The starting design is an antibody Fv, a heavy-chain and a light-chain variable domain, set against a ferredoxin.

Target sequence: MRIVLHERWKCIGCGACAAVAPDFWEMSDDGYADLKDCEREEVEEGVKETRKLKKEEEDENQNAADSCPAECIHVKDED

Starting design: VH: QVQLVQSGAEVKKPGASVKVSCKAFGYNFTRGPSHWVRQAPGQGLEWVGWIILRIGDTNYAQKFQGRVTMTRDTSISTAYMELSRLRSDDTAVYYCARQLPGSNGAAIWGQGTMVTVSS VL: DIQMTQSPSSVSASVGDRVTIACRASESVLVLLNWYQQRPGKAPQLLIYAADKLHSGVPSRFSGSGSGTDFTLTINSLQPEDFATYYCQQTWKTPYTFGGGTKLEIK

Every structure and outcome here is a model's prediction, and none comes from an experiment. Residues are numbered sequentially along each chain, not by an antibody scheme.

The heavy chain mostly meets the target's loops. Heavy-chain Gly102 and Asn104 make backbone-to-backbone hydrogen bonds with target Gly13 and Cys14, while heavy-chain Pro33 and Trp50 rest on target Ile12 and Pro69. Heavy-chain Arg31 and Arg54 add further hydrogen bonds. The light chain covers a helical surface: its Leu30, Val31 and Leu32 gather around target Val20, and its Trp92 lies over target Asn63, Asp66 and Ser67.

Each variant is built on the best design so far, called the reference, and compared with it. Replacements carry forward only when a variant becomes the new reference.

## Heavy-chain P101G

Heavy-chain Pro101, in CDR-H3, rests against target Gly31. Under P101G, predicted binding is essentially unaffected. Glycine makes no lasting contact with the target, which suggests that neither the proline's packing nor its rigidity contributes much.

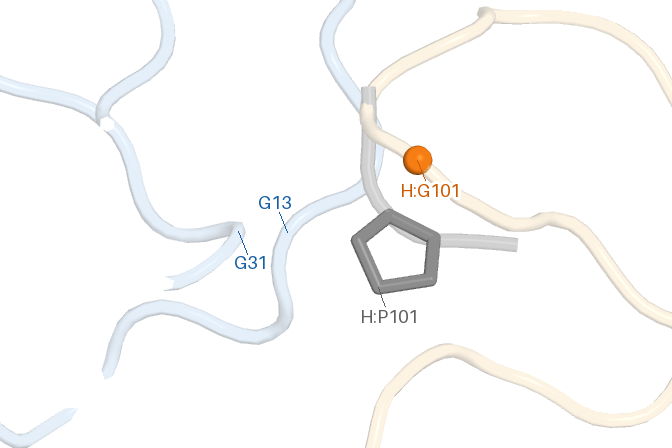
Heavy-chain P101G, with the old side chain in gray, the new residue in orange and target Gly13 and Gly31 in blue. The close-ups each come from a single predicted structure, whose polar contacts are dashed; the text goes by what most predictions agree on, which may be fewer bonds.

## Heavy-chain P101N

The same proline beside target Gly31 now becomes asparagine. The P101N variant comes out about level with the reference in predicted affinity. Asparagine only grazes target Gly13 and Gly31, and heavy-chain Arg31 stops packing against target Tyr32. The position appears fairly tolerant.

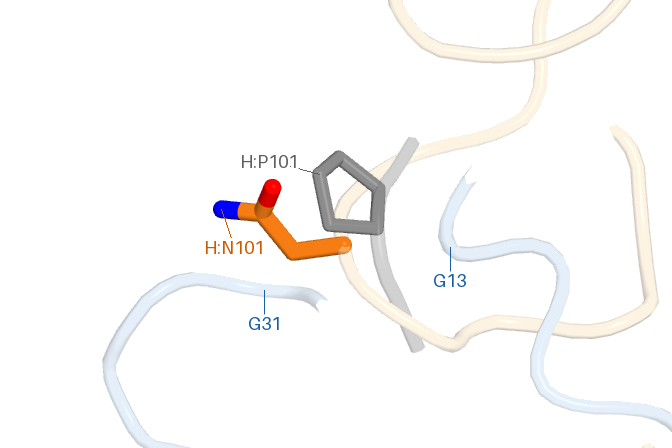
Heavy-chain P101N beside target Gly13 and Gly31.

## Light-chain A50M

Light-chain Ala50, in CDR-L2, just brushes target Ala19. For A50M, the direction of predicted binding is downward. Methionine reaches target Gly15 and Ala19, while heavy-chain Pro101 loses its contact with target Gly31. The longer side chain may nudge the partners out of their preferred fit.

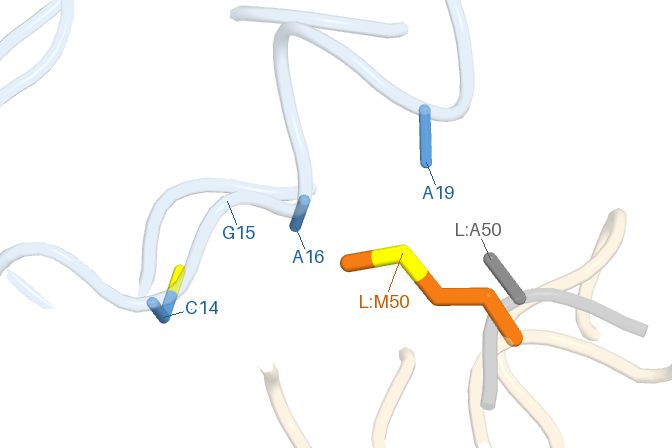
Light-chain A50M with target Cys14, Gly15, Ala16 and Ala19.

## Light-chain L30F

Light-chain Leu30, in CDR-L1, lies against target Val20 and Asn63. With L30F, the binder's computed affinity falls. Phenylalanine touches the same residues, so the contacts alone do not explain the loss. A flat ring may suit this surface less well than a branched side chain.

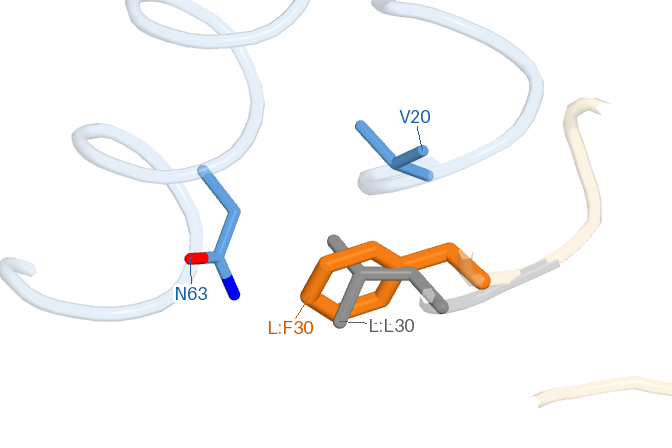
Light-chain L30F next to target Val20 and Asn63.

## Heavy-chain I55Y/S103V

Heavy-chain Ile55, in CDR-H2, has no consistent target contact, and heavy-chain Ser103, in CDR-H3, only skims target Gly13 and Cys14. Against the target, I55Y/S103V makes for a better predicted binder and becomes the reference.

The tyrosine hydrogen-bonds to the backbone of target Trp9, which an isoleucine side chain cannot do, while the valine stays as loosely engaged as the serine was. Heavy-chain Asn104 gains a hydrogen bond to the backbone of target Cys14 and packing against target Ala16. In exchange, heavy-chain Arg31 loses its bond to target Asp30, and heavy-chain Trp50 leaves target Pro69. The tyrosine's bond is a plausible contributor, but the replacements arrive together and neither can take the credit alone.

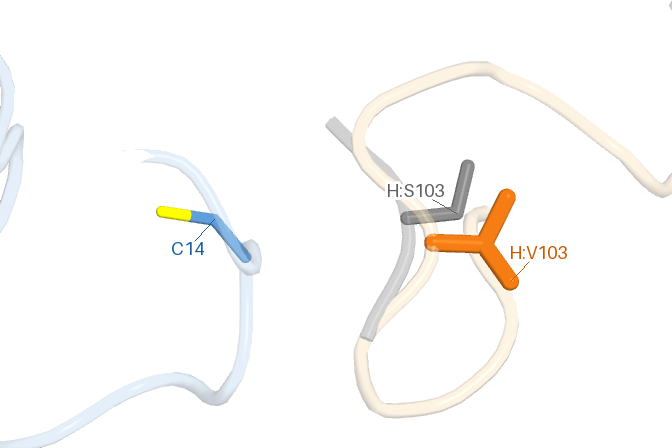
Heavy-chain S103V beside target Cys14.

## Heavy-chain R31I/G102Y

Heavy-chain Arg31, in CDR-H1, leans on and hydrogen-bonds to target Tyr32, and heavy-chain Gly102 pairs its backbone with target Gly13. If R31I/G102Y is introduced, the prediction is impaired binding.

Isoleucine makes only glancing contacts with target Ile12, Asp30, Gly31 and Tyr32. The new tyrosine packs against target Met27 and Ser28 and bonds to the backbones of target Ser28 and Asp29, but the pairing with target Gly13 is gone. Heavy-chain Gly32 gains a backbone bond to target Ile12. The lost interactions may outweigh the new ones, and either replacement could be responsible.

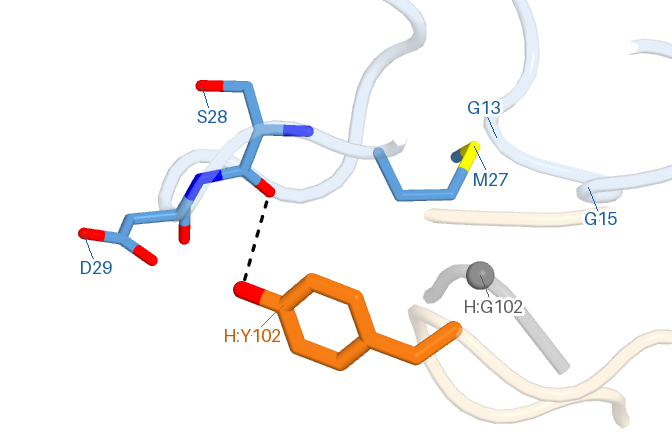
Heavy-chain G102Y among target Gly13, Gly15, Met27, Ser28 and Asp29.

## Heavy-chain I52Q

Heavy-chain Ile52, in CDR-H2, sits against target Ile12. Under I52Q, modelled binding is worse. Glutamine keeps that contact, but a polar amide is probably a poorer partner for a hydrocarbon side chain. The surroundings also shift: heavy-chain Arg31 trades target Tyr32 for the backbone of target Asp30, and heavy-chain Trp50 and Gln99 pick up target Pro69 and Cys14, respectively.

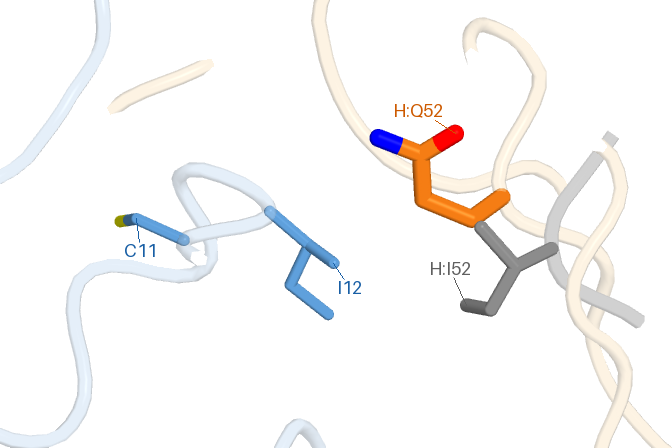
Heavy-chain I52Q with target Cys11 and Ile12.

## Light-chain L30H

Light-chain Leu30, which spans target Val20 and Asn63, now becomes histidine. The L30H variant shows a loss of predicted affinity. Histidine keeps target Asn63 but lets go of Val20, and heavy-chain Asn104 comes off target Ala16. Both rings tried here fare worse than leucine, suggesting a preference for an aliphatic shape.

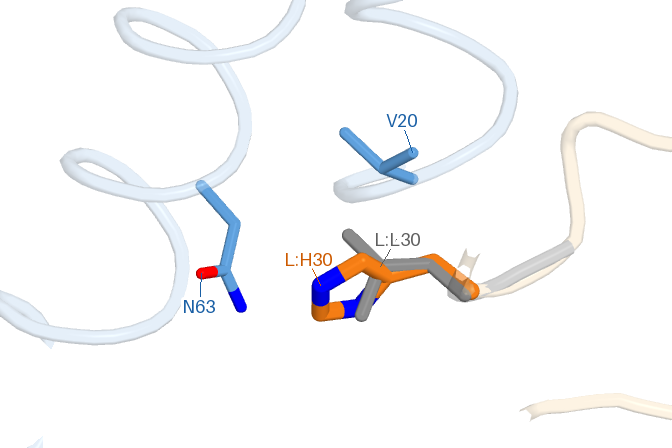
Light-chain L30H next to target Val20 and Asn63.

## Heavy-chain G32V/G102K

Heavy-chain Gly32, in CDR-H1, lightly touches target Ile12, and heavy-chain Gly102 bonds to the backbone of target Gly13. For G32V/G102K, predicted binding heads sharply downward.

The valine still only grazes target Ile12. The lysine keeps the backbone bond, packs against target Met27 and Gly31, and forms a salt bridge with target Asp29, while heavy-chain Asn104 loses target Ala16. These contacts do not account for so large a drop. Glycine fits tight spaces and unusual backbone angles, so replacing either one may strain its loop.

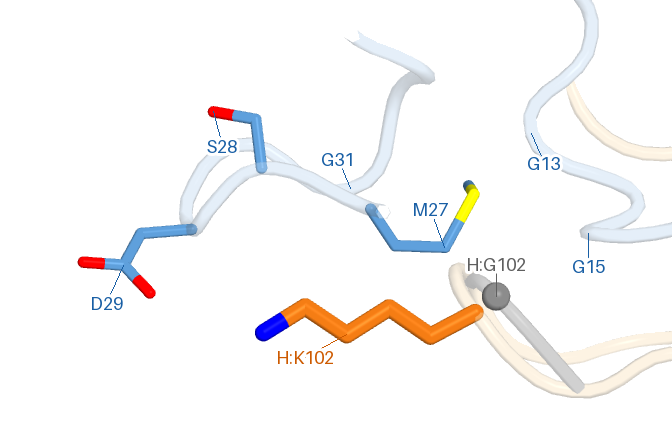
Heavy-chain G102K among target Gly13, Met27, Asp29 and Gly31.

## Light-chain Y96K

Light-chain Tyr96, in CDR-L3, makes marginal contact with target Pro69. With Y96K, expected affinity stays about where it was. Lysine finds no steady partner on the target. Heavy-chain Arg31, Gly32 and Trp50 gain contacts, while heavy-chain Pro33 loses target Ile12 and heavy-chain Tyr55 loses its bond to target Trp9. These shifts may roughly cancel.

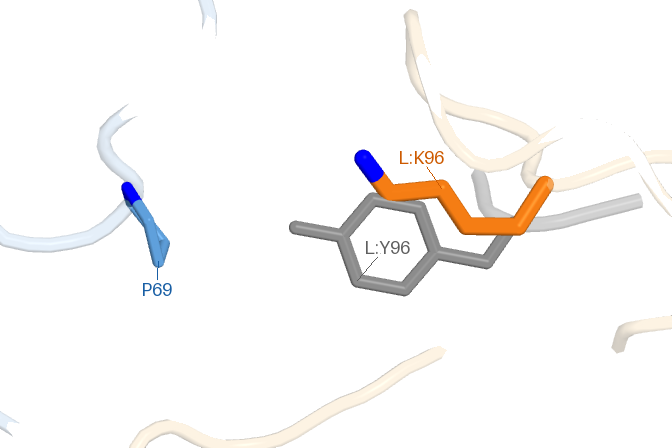
Light-chain Y96K near target Pro69.

## Light-chain W92H

In the reference, light-chain Trp92 of CDR-L3 covers target Asp66 and Ser67. W92H makes for a binder of much the same predicted strength. Histidine both touches and hydrogen-bonds to target Ser67, so on this polar patch a new bond may make up for a smaller ring.

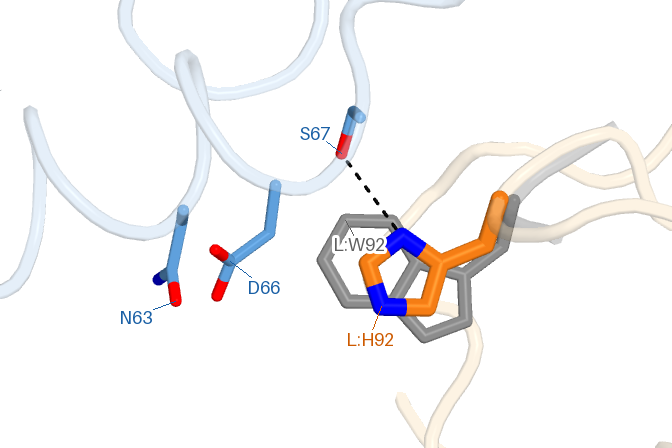
Light-chain W92H with target Asn63, Asp66 and Ser67.

## Light-chain L32V

Light-chain Leu32, in CDR-L1, nestles against target Ala16 and Val20. If L32V is introduced, the computed verdict is severely impaired binding. Valine scarcely reaches target Val20, and both it and heavy-chain Asn104 are left without contact with target Ala16. The side chain is still hydrophobic, so its shorter reach is the likely problem.

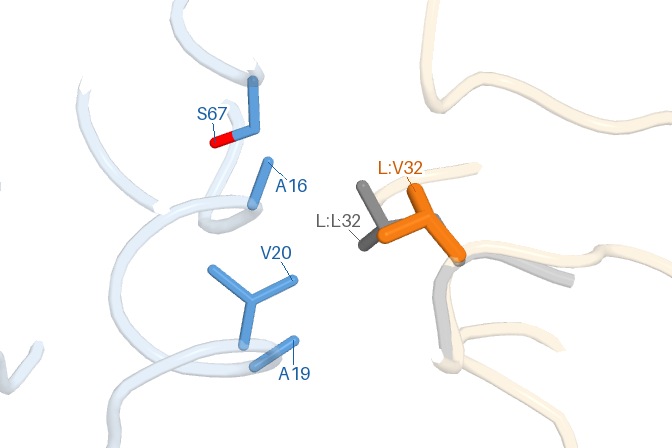
Light-chain L32V facing target Ala16, Ala19, Val20 and Ser67.

## Heavy-chain N104T

Heavy-chain Asn104, in CDR-H3, hydrogen-bonds to target Cys14 through both backbone and side chain, and touches target Ala16. Under N104T, predicted binding is better, and this variant becomes the reference.

Threonine gives up those contacts and settles against target Gly15, while heavy-chain Arg31 moves its hydrogen bond from target Tyr32 to the backbone of target Asp30. The contacts offer no obvious reason for the gain. Perhaps a compact side chain fits better against the target's loop, or costs less to take out of water than an amide.

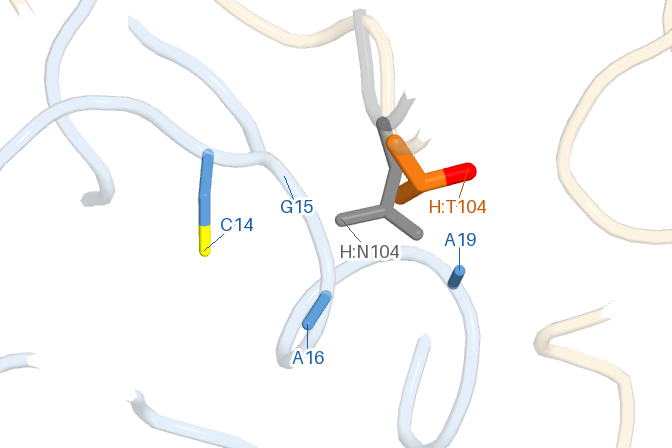
Heavy-chain N104T with target Cys14, Gly15, Ala16 and Ala19.

## Heavy-chain G102F

Heavy-chain Gly102, the backbone partner of target Gly13, is now replaced on its own. The G102F variant suffers a large loss of predicted affinity. Phenylalanine lies against target Met27 and Gly31, but the backbone bond disappears and heavy-chain Pro101 leaves target Gly31. Every variant with a large side chain here fares worse, even the lysine one that keeps the bond, so glycine's size or flexibility probably matters.

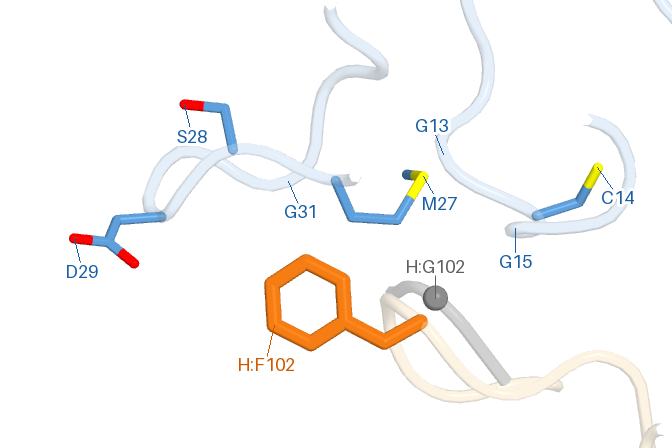
Heavy-chain G102F among target Gly13, Met27, Ser28, Asp29 and Gly31.

## Heavy-chain P33M

Heavy-chain Pro33, in CDR-H1, rests on target Ile12. For P33M, predicted binding moves upward, making this variant the reference. Methionine holds on to target Ile12 and also reaches target Pro69, though heavy-chain Arg54 loses a hydrogen bond to target Tyr32. A long, flexible, nonpolar side chain seems well suited to bridging these hydrophobic loop residues.

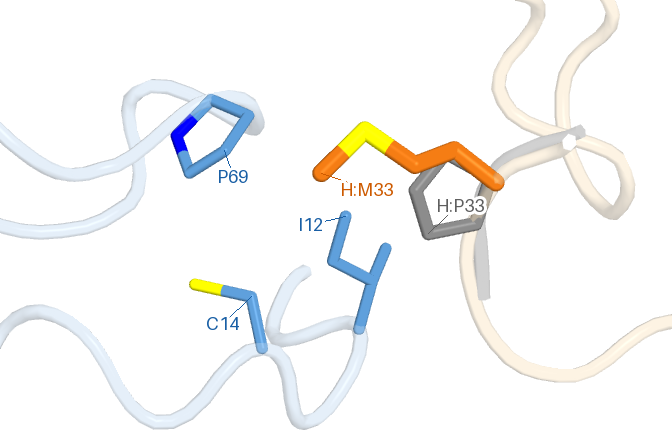
Heavy-chain P33M with target Ile12, Cys14 and Pro69.

## Light-chain L32F

Light-chain Leu32, still against target Ala16 and Val20, now becomes phenylalanine. With L32F, modelled affinity falls steeply. The ring keeps both contacts and adds target Ser67. Heavy-chain Gln99 loses its bond to the backbone of target Cys14, while heavy-chain Gly32 gains one to target Ile12. Since smaller and larger side chains both do badly, this site probably fits leucine closely.

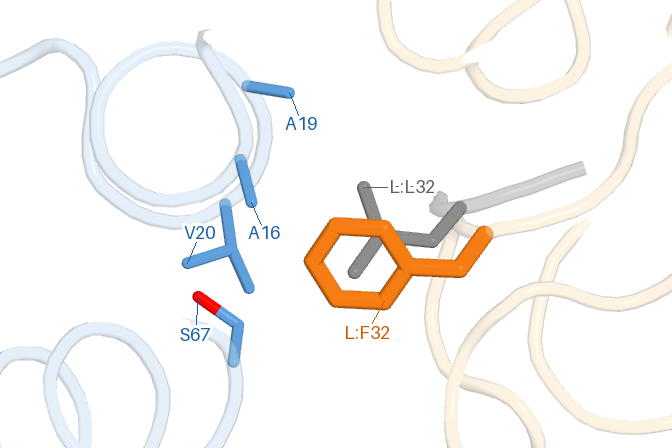
Light-chain L32F facing target Ala16, Ala19, Val20 and Ser67.

## Light-chain V31M

Light-chain Val31, in CDR-L1, sits on target Ala19 and Val20. V31M makes for a worse predicted binder. Methionine, though longer, only brushes target Ala19. Heavy-chain Ile52 and Pro101 gain target Pro69 and Gly13, respectively, and heavy-chain Arg31 loses its packing with target Tyr32. Compact, branched valine likely sits more snugly on this helix.

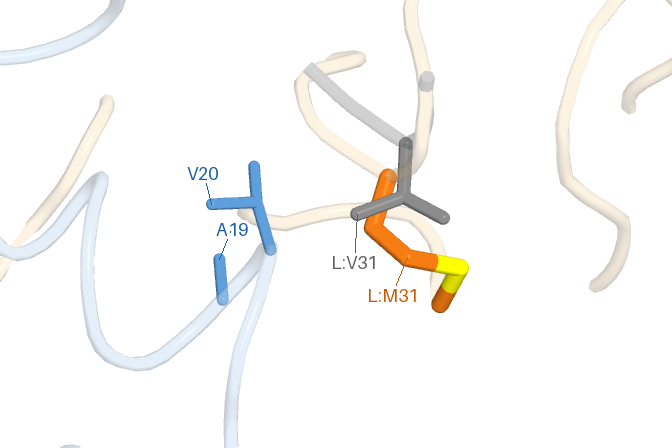
Light-chain V31M beside target Ala19 and Val20.

## The overall best design

The best design carries heavy-chain P33M/I55Y/S103V/N104T with an unchanged light chain. Its predicted binding is far better than that of the starting design, and its interface is modelled with confidence.

Final design: VH: QVQLVQSGAEVKKPGASVKVSCKAFGYNFTRGMSHWVRQAPGQGLEWVGWIILRYGDTNYAQKFQGRVTMTRDTSISTAYMELSRLRSDDTAVYYCARQLPGVTGAAIWGQGTMVTVSS VL: DIQMTQSPSSVSASVGDRVTIACRASESVLVLLNWYQQRPGKAPQLLIYAADKLHSGVPSRFSGSGSGTDFTLTINSLQPEDFATYYCQQTWKTPYTFGGGTKLEIK

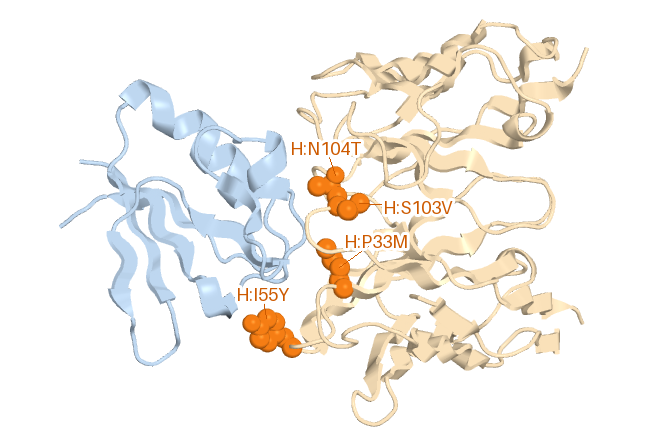
The whole final complex, with the target in pale blue, the binder in pale orange and the side chains that differ from the start as orange spheres.

## What this target wants

On the helical patch of target Ala16, Ala19 and Val20, the predictions favor branched aliphatic side chains of closely matched size: light-chain Leu30, Val31 and especially Leu32. Nearby, light-chain position 50 does better as alanine than as methionine.

Along the target loop from Ile12 to Gly15, they favor nonpolar cover for Ile12, supplied by heavy-chain Ile52 and Met33, with the methionine extending to target Pro69. In CDR-H3 they favor glycine at heavy-chain position 102 and threonine over asparagine at 104. Hydrogen bonds to the target's backbone from heavy-chain Arg31, Arg54, Tyr55 and Gln99 complete this side of the interface, although the benefit of heavy-chain Tyr55 and Val103 is seen only as a pair.

Heavy-chain position 101 and light-chain positions 92 and 96 tolerate the replacements tried. The changes to avoid are bulk at heavy-chain position 102, a polar side chain at heavy-chain position 52, and rings or altered lengths at light-chain positions 30 to 32. Several variants touch more of the target yet are predicted to bind worse, so fit appears to matter more than added contact.